Researcher: How does a small protein hold on to a surface made mostly of beta strands, where backbone groups need hydrogen-bond partners and greasy side chains lie among charged ones? The target is a molybdenum-pterin-binding protein, or possibly one domain of it, from Candidatus Lokiarchaeota archaeon, and the binder has 91 residues.

Target: MRISARNKIKAEIRKIENQGLIADLELKTLERSTLTAVITRESADLMNLQEGEDIKIIIKPTEIIIKELD

Starting binder: SEVVVSKNPELYLVKDDEDEEEDEDYKGLKMVILLKNEDGSFELFIRNGNEAWAFKYPAGSKITDAVAAVEEVGNFSPEELELIKAVLLRQ

Here is the predicted structure of the unmutated complex.
Amino acid sequence: MRISARNKIKAEIRKIENQGLIADLELKTLERSTLTAVITRESADLMNLQEGEDIKIIIKPTEIIIKELD
Amino acid sequence: SEVVVSKNPELYLVKDDEDEEEDEDYKGLKMVILLKNEDGSFELFIRNGNEAWAFKYPAGSKITDAVAAVEEVGNFSPEELELIKAVLLRQ
């Protein structure tokens, strides 16, 4: 079982919606998945993100645990 | 249904103009990422500073399960958490 086949997800920032302490990022990917990223305003400011900018989300899993849903 | 969980994945958001090689400055960042697949499954990624988690929910799972995960493992302030939950619930 693999947690993700996606080590790198390329996306364009379509919209940044600042909501006080968070920034809501609407992202468009090349894949057929929808993607929403919510980061703290501190994090967004540190990265100086702008609408129209290309970003990568890097995910490399290390430990895998299976959890039952109720 | 089973949720696949990965604790402490490498989880980063970086600009696409460089470098997968030097990424020390974004450690400590706080973010929640929701990726919805066309088959109805979704993945939730959380970085709460020094720790990160990835959750894979099978199709048919409820977004409230994602909200609960953020509450459980996130290190967000109450004010941040309320805003994050509102974003997730309208997805």

Modeller: Every structure and outcome here is computed, and no affinity is measured. The binder's first three strands pair with target backbone around I65, I58 and V38, while a helix lies against target L21, I22 and D24. The best design so far serves as the template, and mutations are numbered on the binder.

Researcher: Could V32Y/E79L cost the binder some of its predicted grip?

Modeller: Yes, the modelled grip loosens, and the template stays. Y32 keeps valine's backbone bond to target V38 and adds side-chain contact, while L79 leans on target L21, which glutamate only grazed. Elsewhere, binder R90 gains a salt bridge to target E17, and binder E20 loses one to target K56. The added packing does not explain the decline.

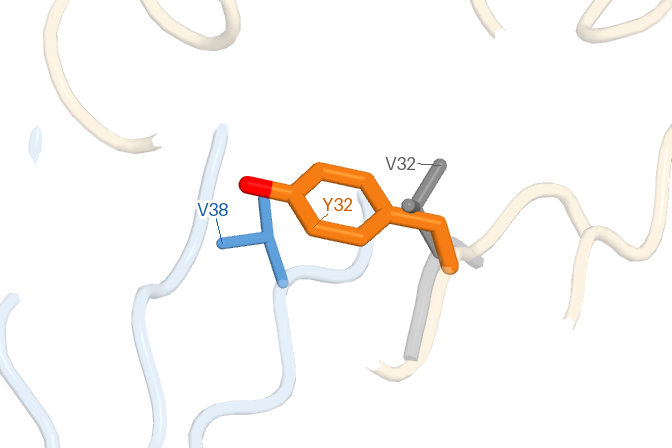
V32Y beside target V38, with the old side chain gray, the new one orange and target residues blue. Only one of the repeated predictions is pictured each time, with dashes for its possible hydrogen bonds; some don't hold up in repeat predictions, and the text doesn't count them.

Researcher: Would Y12M/A54V be a step backward?

Modeller: Yes, predicted binding worsens sharply, and no reliable complex emerges. Binder Y12 pairs with and rests against target I58, whereas A54 has no stable contact. Losing the ring or crowding the binder's fold with valine could each be responsible.

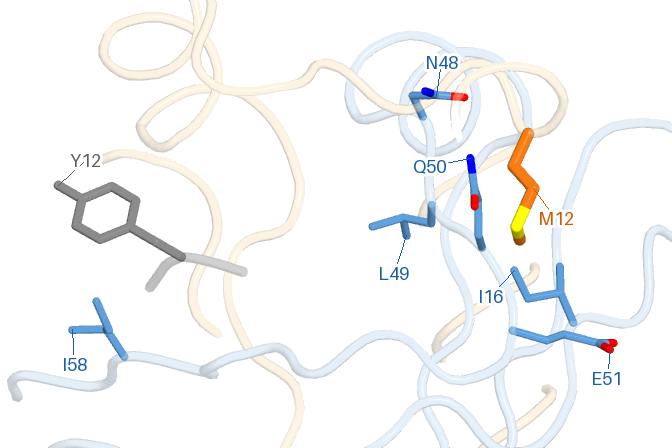
Y12M laid onto the earlier pose, with target residues including L49 and I58.

Researcher: Which direction does the predicted affinity move with K30T/L35Q?

Modeller: Far downward, leaving the binder's position uncertain. In the template, binder K30 pairs with target T40, and binder L35 touches the target's R6 and L35. A polar glutamine may suit that leucine-to-leucine contact poorly, though the shorter threonine could also matter.

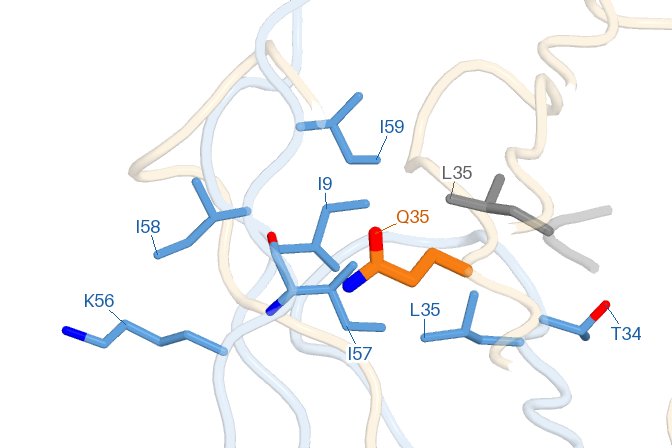
L35Q placed on the earlier pose, with target residues including T34 and L35.

Researcher: Could D16E/L29M weaken the hold?

Modeller: No, the predicted hold tightens, and this becomes the template. Binder D16 forms a salt bridge with target K56 but sits near the like charge of target D54. The longer E16 bridges to target K10 instead, keeping the backbone bond to D54 without that close approach of charges. M29 touches target S43 as leucine did, and binder L13 gains contact with target I57. Relief of repulsion is plausible, but neither mutation is isolated.

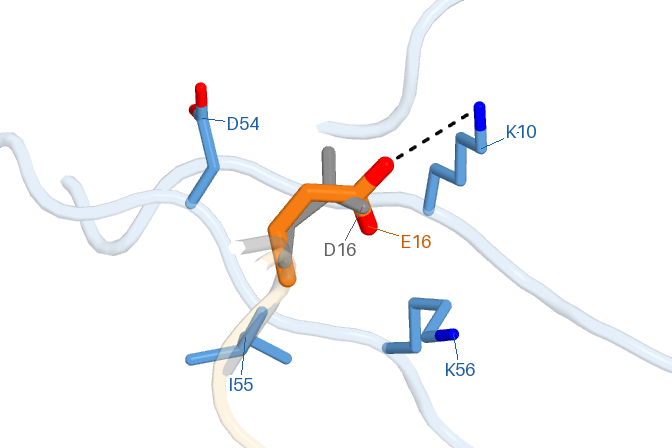
D16E among target K10, D54, I55 and K56.

Researcher: Would E2I/L13Q set the binder back?

Modeller: Yes, predicted binding is far worse, with no trustworthy arrangement. I2 removes a negative charge near target E68, which looks helpful. However, binder L13 nestles among target M47, I55 and I57, where glutamine's amide would probably lack hydrogen-bond partners.

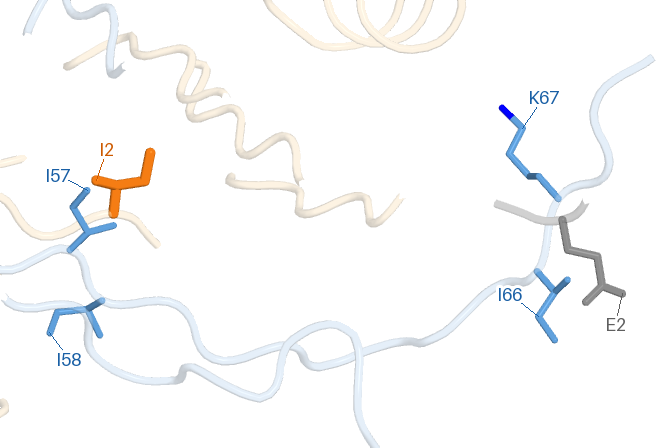
E2I overlaid on the earlier pose, with target residues including I66 and K67.

Researcher: Where does the affinity go with K7V/L11V/L13A?

Modeller: Steeply down in the prediction, and the docking is unresolved. Binder K7 bonds to target T62 and E63 through its backbone, which valine could in principle do too. L11 touches target I59 and L13 fills the neighboring hydrophobic patch, so shortening both may leave a cavity.

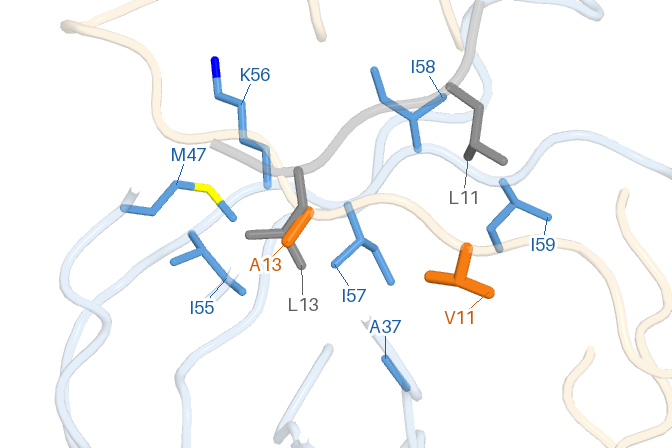
L13A and L11V with target residues including M47, I55, I57 and I59.

Researcher: Could L13Q/K30R/L34M cost some grip?

Modeller: Yes, the computed grip loosens greatly and the binder shifts. Q13 no longer holds target M47, I55 or I57, and the binder's first two residues lose their contacts. R30 pairs with target T40, and M34 keeps the backbone bond to target T36. Position 13 is the likeliest culprit, since it changes in each of these last three designs.

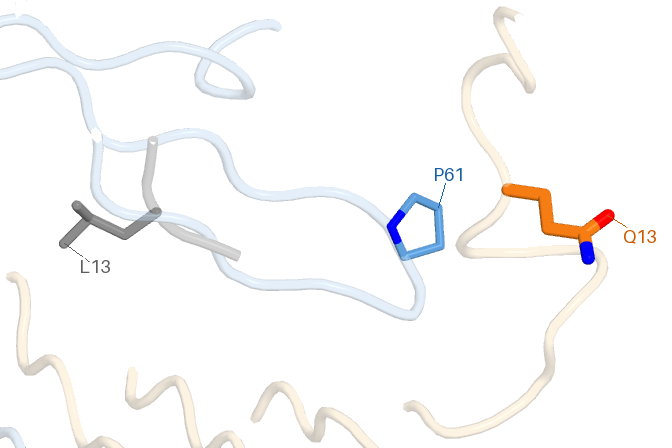
L13Q with the old binder laid onto the new pose, showing target P61.

Researcher: Would N37D/E80R be a step backward?

Modeller: Yes, a large predicted one, with no dependable binding mode. Binder N37 only brushes target R6, and E80 lies against target L21. Both mutations alter charge, but those contacts do not explain so large a loss.

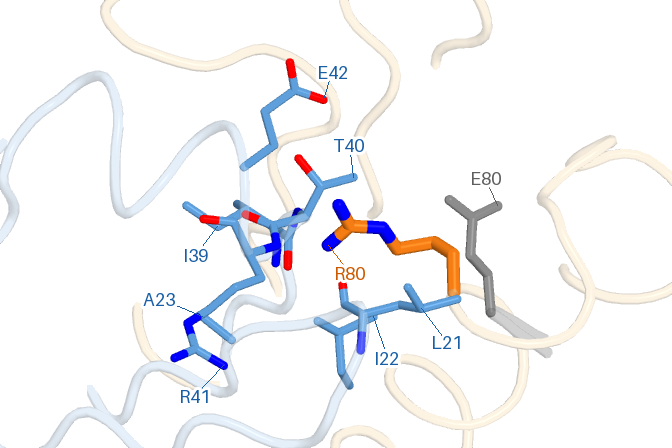
E80R set on the earlier pose, with target residues including L21, I22 and R41.

Researcher: Which way does the affinity move with V14F/K30R/E43N?

Modeller: Upward, by prediction, and all three carry into the template. F14 retains valine's backbone bond and contact with target K56, and its ring also reaches target I58, which binder Y12's side chain gives up. R30 adds a backbone bond to target T40 that the template's lysine lacks. N43 skims target I3, where glutamate had no lasting contact. The ring may cover the hydrophobic strand better, though credit belongs to the set.

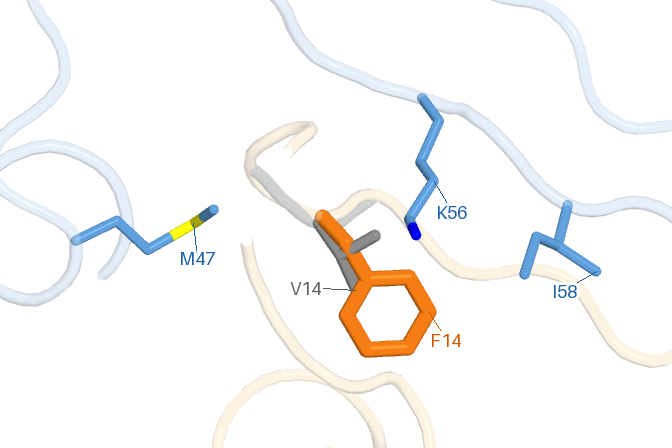
V14F with target M47, K56 and I58.

Researcher: Could E16D/R30K loosen the grip?

Modeller: No, the predicted grip stays about as before, so the template keeps E16 and R30. D16 trades the salt bridge with target K10 for one with K56 and again approaches target D54. K30 still touches target T40 but loses the backbone bond. These reversions suggest that neither E16 nor R30 is essential to the earlier gains.

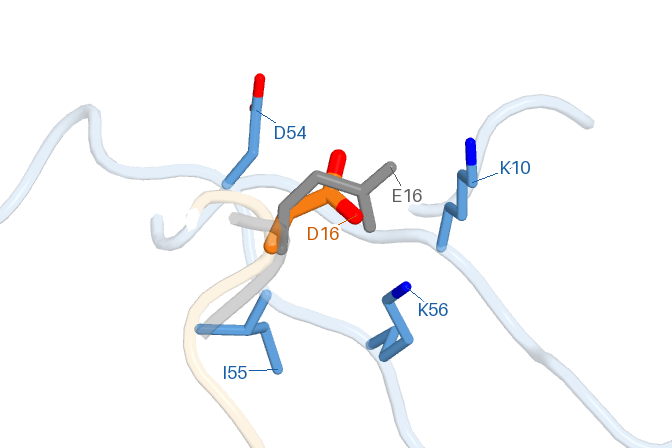
E16D alongside target K10, D54, I55 and K56.

Researcher: Would E10D/V87M make matters worse?

Modeller: Yes, modelled binding worsens greatly. The shorter D10 keeps its backbone bond to target K60 but loses the salt bridge. M87 still touches target V38 while exchanging D24 for T36, and binder L83 leaves target L21. Reduced reach on the strand or a disturbed helix could account for it.

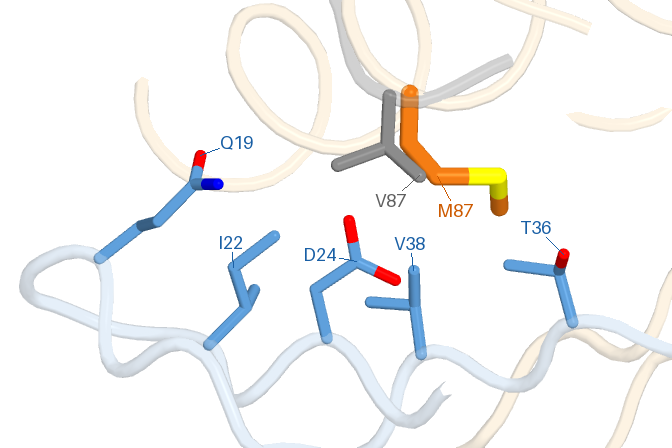
V87M with target residues including D24, T36 and V38.

Researcher: In which direction does K56E/Q91N take the affinity?

Modeller: Upward in the prediction, giving a new template. Binder K56 has no stable contact, whereas E56 rests against target I3, as binder V4 and A54 now do. N91 preserves glutamine's hydrogen bond and contact with target T36, and binder R90 gains a bond to target Q19. Binder L11 and L83 lose target I59 and L21, respectively. Better seating of the target's N-terminus may outweigh those losses.

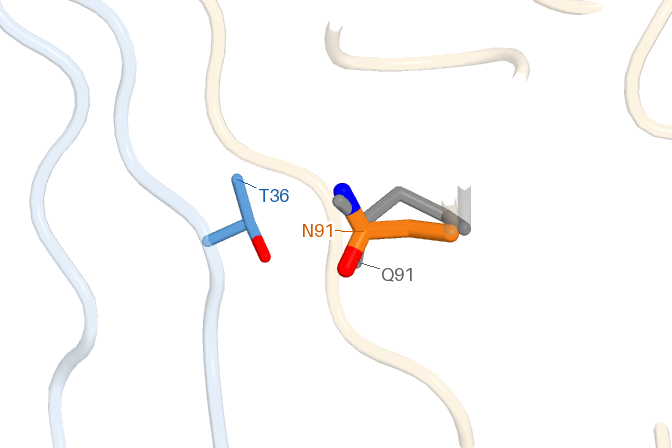
Q91N next to target T36.

Researcher: Could N37H/E56R cost the binder some grip?

Modeller: Yes, the expected grip loosens. H37 loses asparagine's hydrogen bond to the backbone of target M1, and R56 loses contact with target I3. Binder V4 and N43 also release that segment, which supports the idea that holding the N-terminus helps.

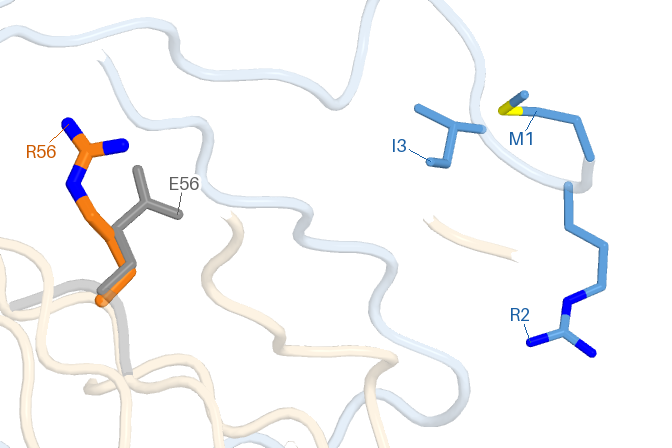
E56R with target M1, R2 and I3.

Researcher: Would F45E/V87F be a step backward?

Modeller: Yes, predicted binding falls far, and the complex cannot be placed with confidence. Binder F45 sits against target M1, I3 and I59, probably a costly place to bury a charge. F87 puts a bulky ring where valine meets target D24 and V38. Either could do the damage.

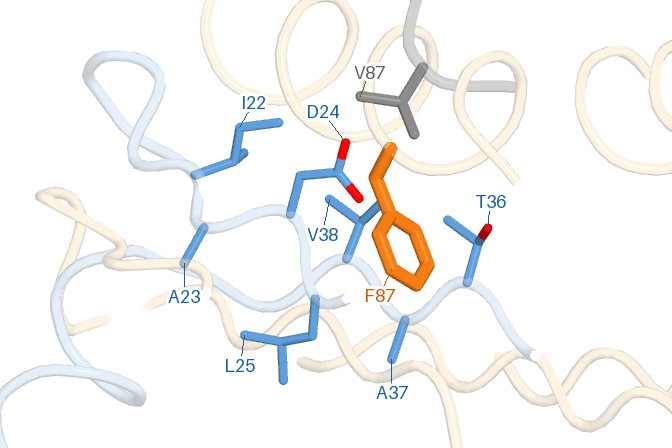
V87F superposed on the earlier pose, with target residues including D24, T36 and V38.

Researcher: What does S1G/L35R/E56Q do to the affinity?

Modeller: It sends the predicted affinity far down. G1 loses serine's backbone bond to target L69, R35 loses leucine's contact with target L35, and Q56 lets go of target I3. Binder V4 and S6 shed contacts too. As with glutamine earlier, position 35 may need something nonpolar, though the losses are too widespread to assign.

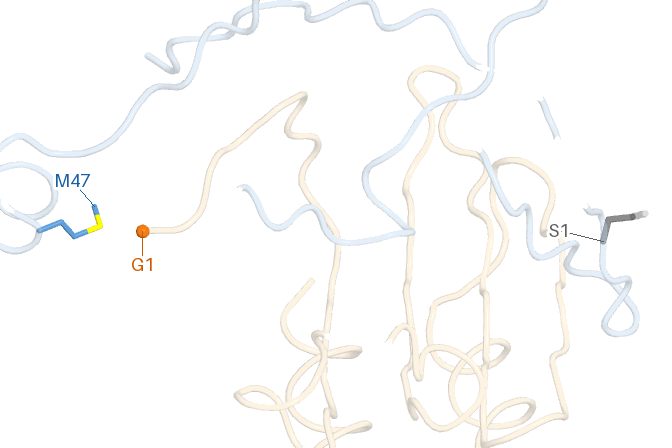
S1G with the old binder laid onto the new pose, showing target M47.

Researcher: Could L13W/N43A weaken the grip?

Modeller: Yes, the modelled grip loosens greatly. W13 keeps leucine's contacts with target I55 and I57 and also reaches L25, A37, I39 and M47. A43 loses asparagine's hydrogen bond and contact with target M1, and binder V4, S6 and K15 lose contacts too. The large ring may strain the fit despite touching more, or the lost hold on M1 may dominate.

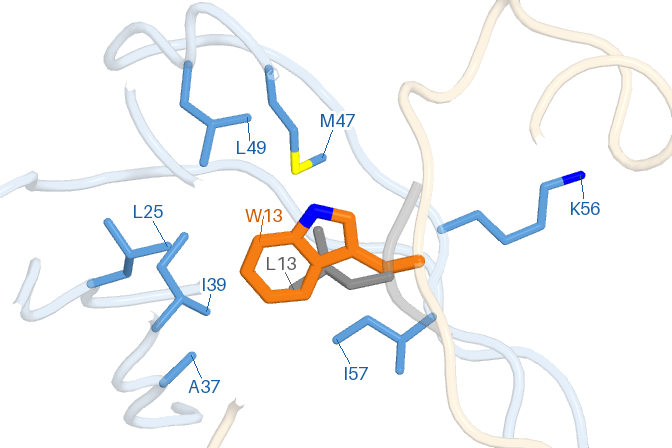
L13W amid target residues including L25, A37, I39, M47 and I57.

Researcher: Would E10H/N43D/R90W set things back?

Modeller: Yes, predicted binding is far worse, and no convincing complex forms. H10 removes the acid beside target K60, D43 puts a charge where asparagine bonds to the backbone of target M1, and W90 cannot reproduce arginine's salt bridge with target D24. Any of these could contribute.

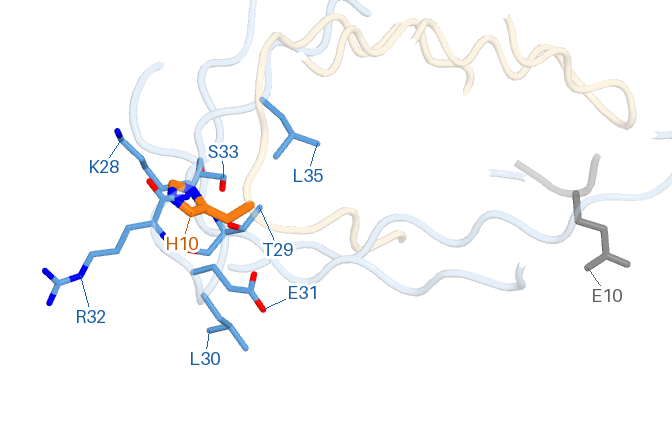
E10H laid onto the earlier pose, with target residues including L30, E31 and R32.

Researcher: Which direction does the affinity move with V4M/Y26L?

Modeller: Essentially nowhere; the prediction stays put, as does the template. M4 touches target I3 as valine does, L26 takes over tyrosine's contact with target M47, and binder L13 regains M47. These positions appear to tolerate this exchange of hydrophobic groups.

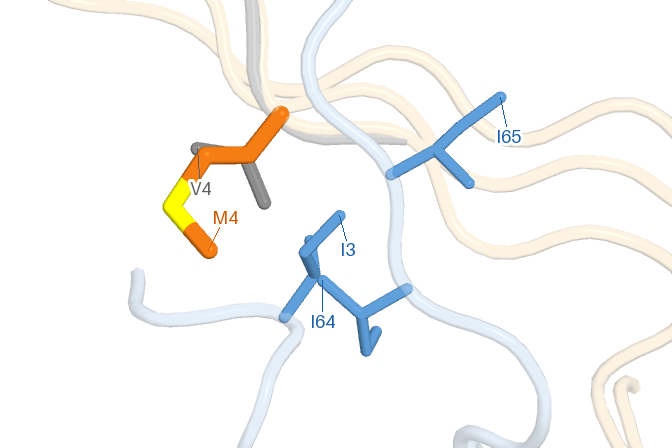
V4M with target I3, I64 and I65.

Researcher: Which design comes out best overall?

Modeller: The one carrying V14F/D16E/L29M/K30R/E43N/K56E/Q91N. It is predicted to bind far better than the start, with a confidently modelled interface.

Final binder: SEVVVSKNPELYLFKEDEDEEEDEDYKGMRMVILLKNEDGSFNLFIRNGNEAWAFEYPAGSKITDAVAAVEEVGNFSPEELELIKAVLLRN

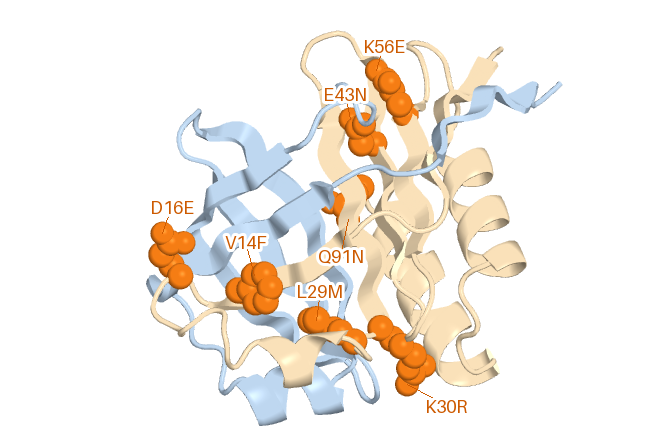
The final complex, with the target pale blue, the binder pale orange and side chains that differ from the start as orange spheres.

Researcher: What does this target want from a binder?

Modeller: The predictions favor three binder strands paired with target backbone, backed by well-fitted hydrophobic side chains. They favor leucine at binder 13 against target I55 and I57, leucine at 35 against target L35, phenylalanine at 45 against target M1, I3 and I59, and compact valine at 87 beside target V38. The best design also has aromatics at 12 and 14 along the target's K56 to I58 stretch.

Among polar binder residues, they favor N37, N43 and E56 around the target's N-terminus, E10 beside target K60, and R90 opposite target D24. Positions 4, 16, 26 and 30 appear to allow some exchange of similar residues.

They disfavor polar or charged groups in the hydrophobic contacts, shrinking or enlarging L13, and adding bulk at 87. Because the mutations always come in combinations, each of these preferences remains an inference.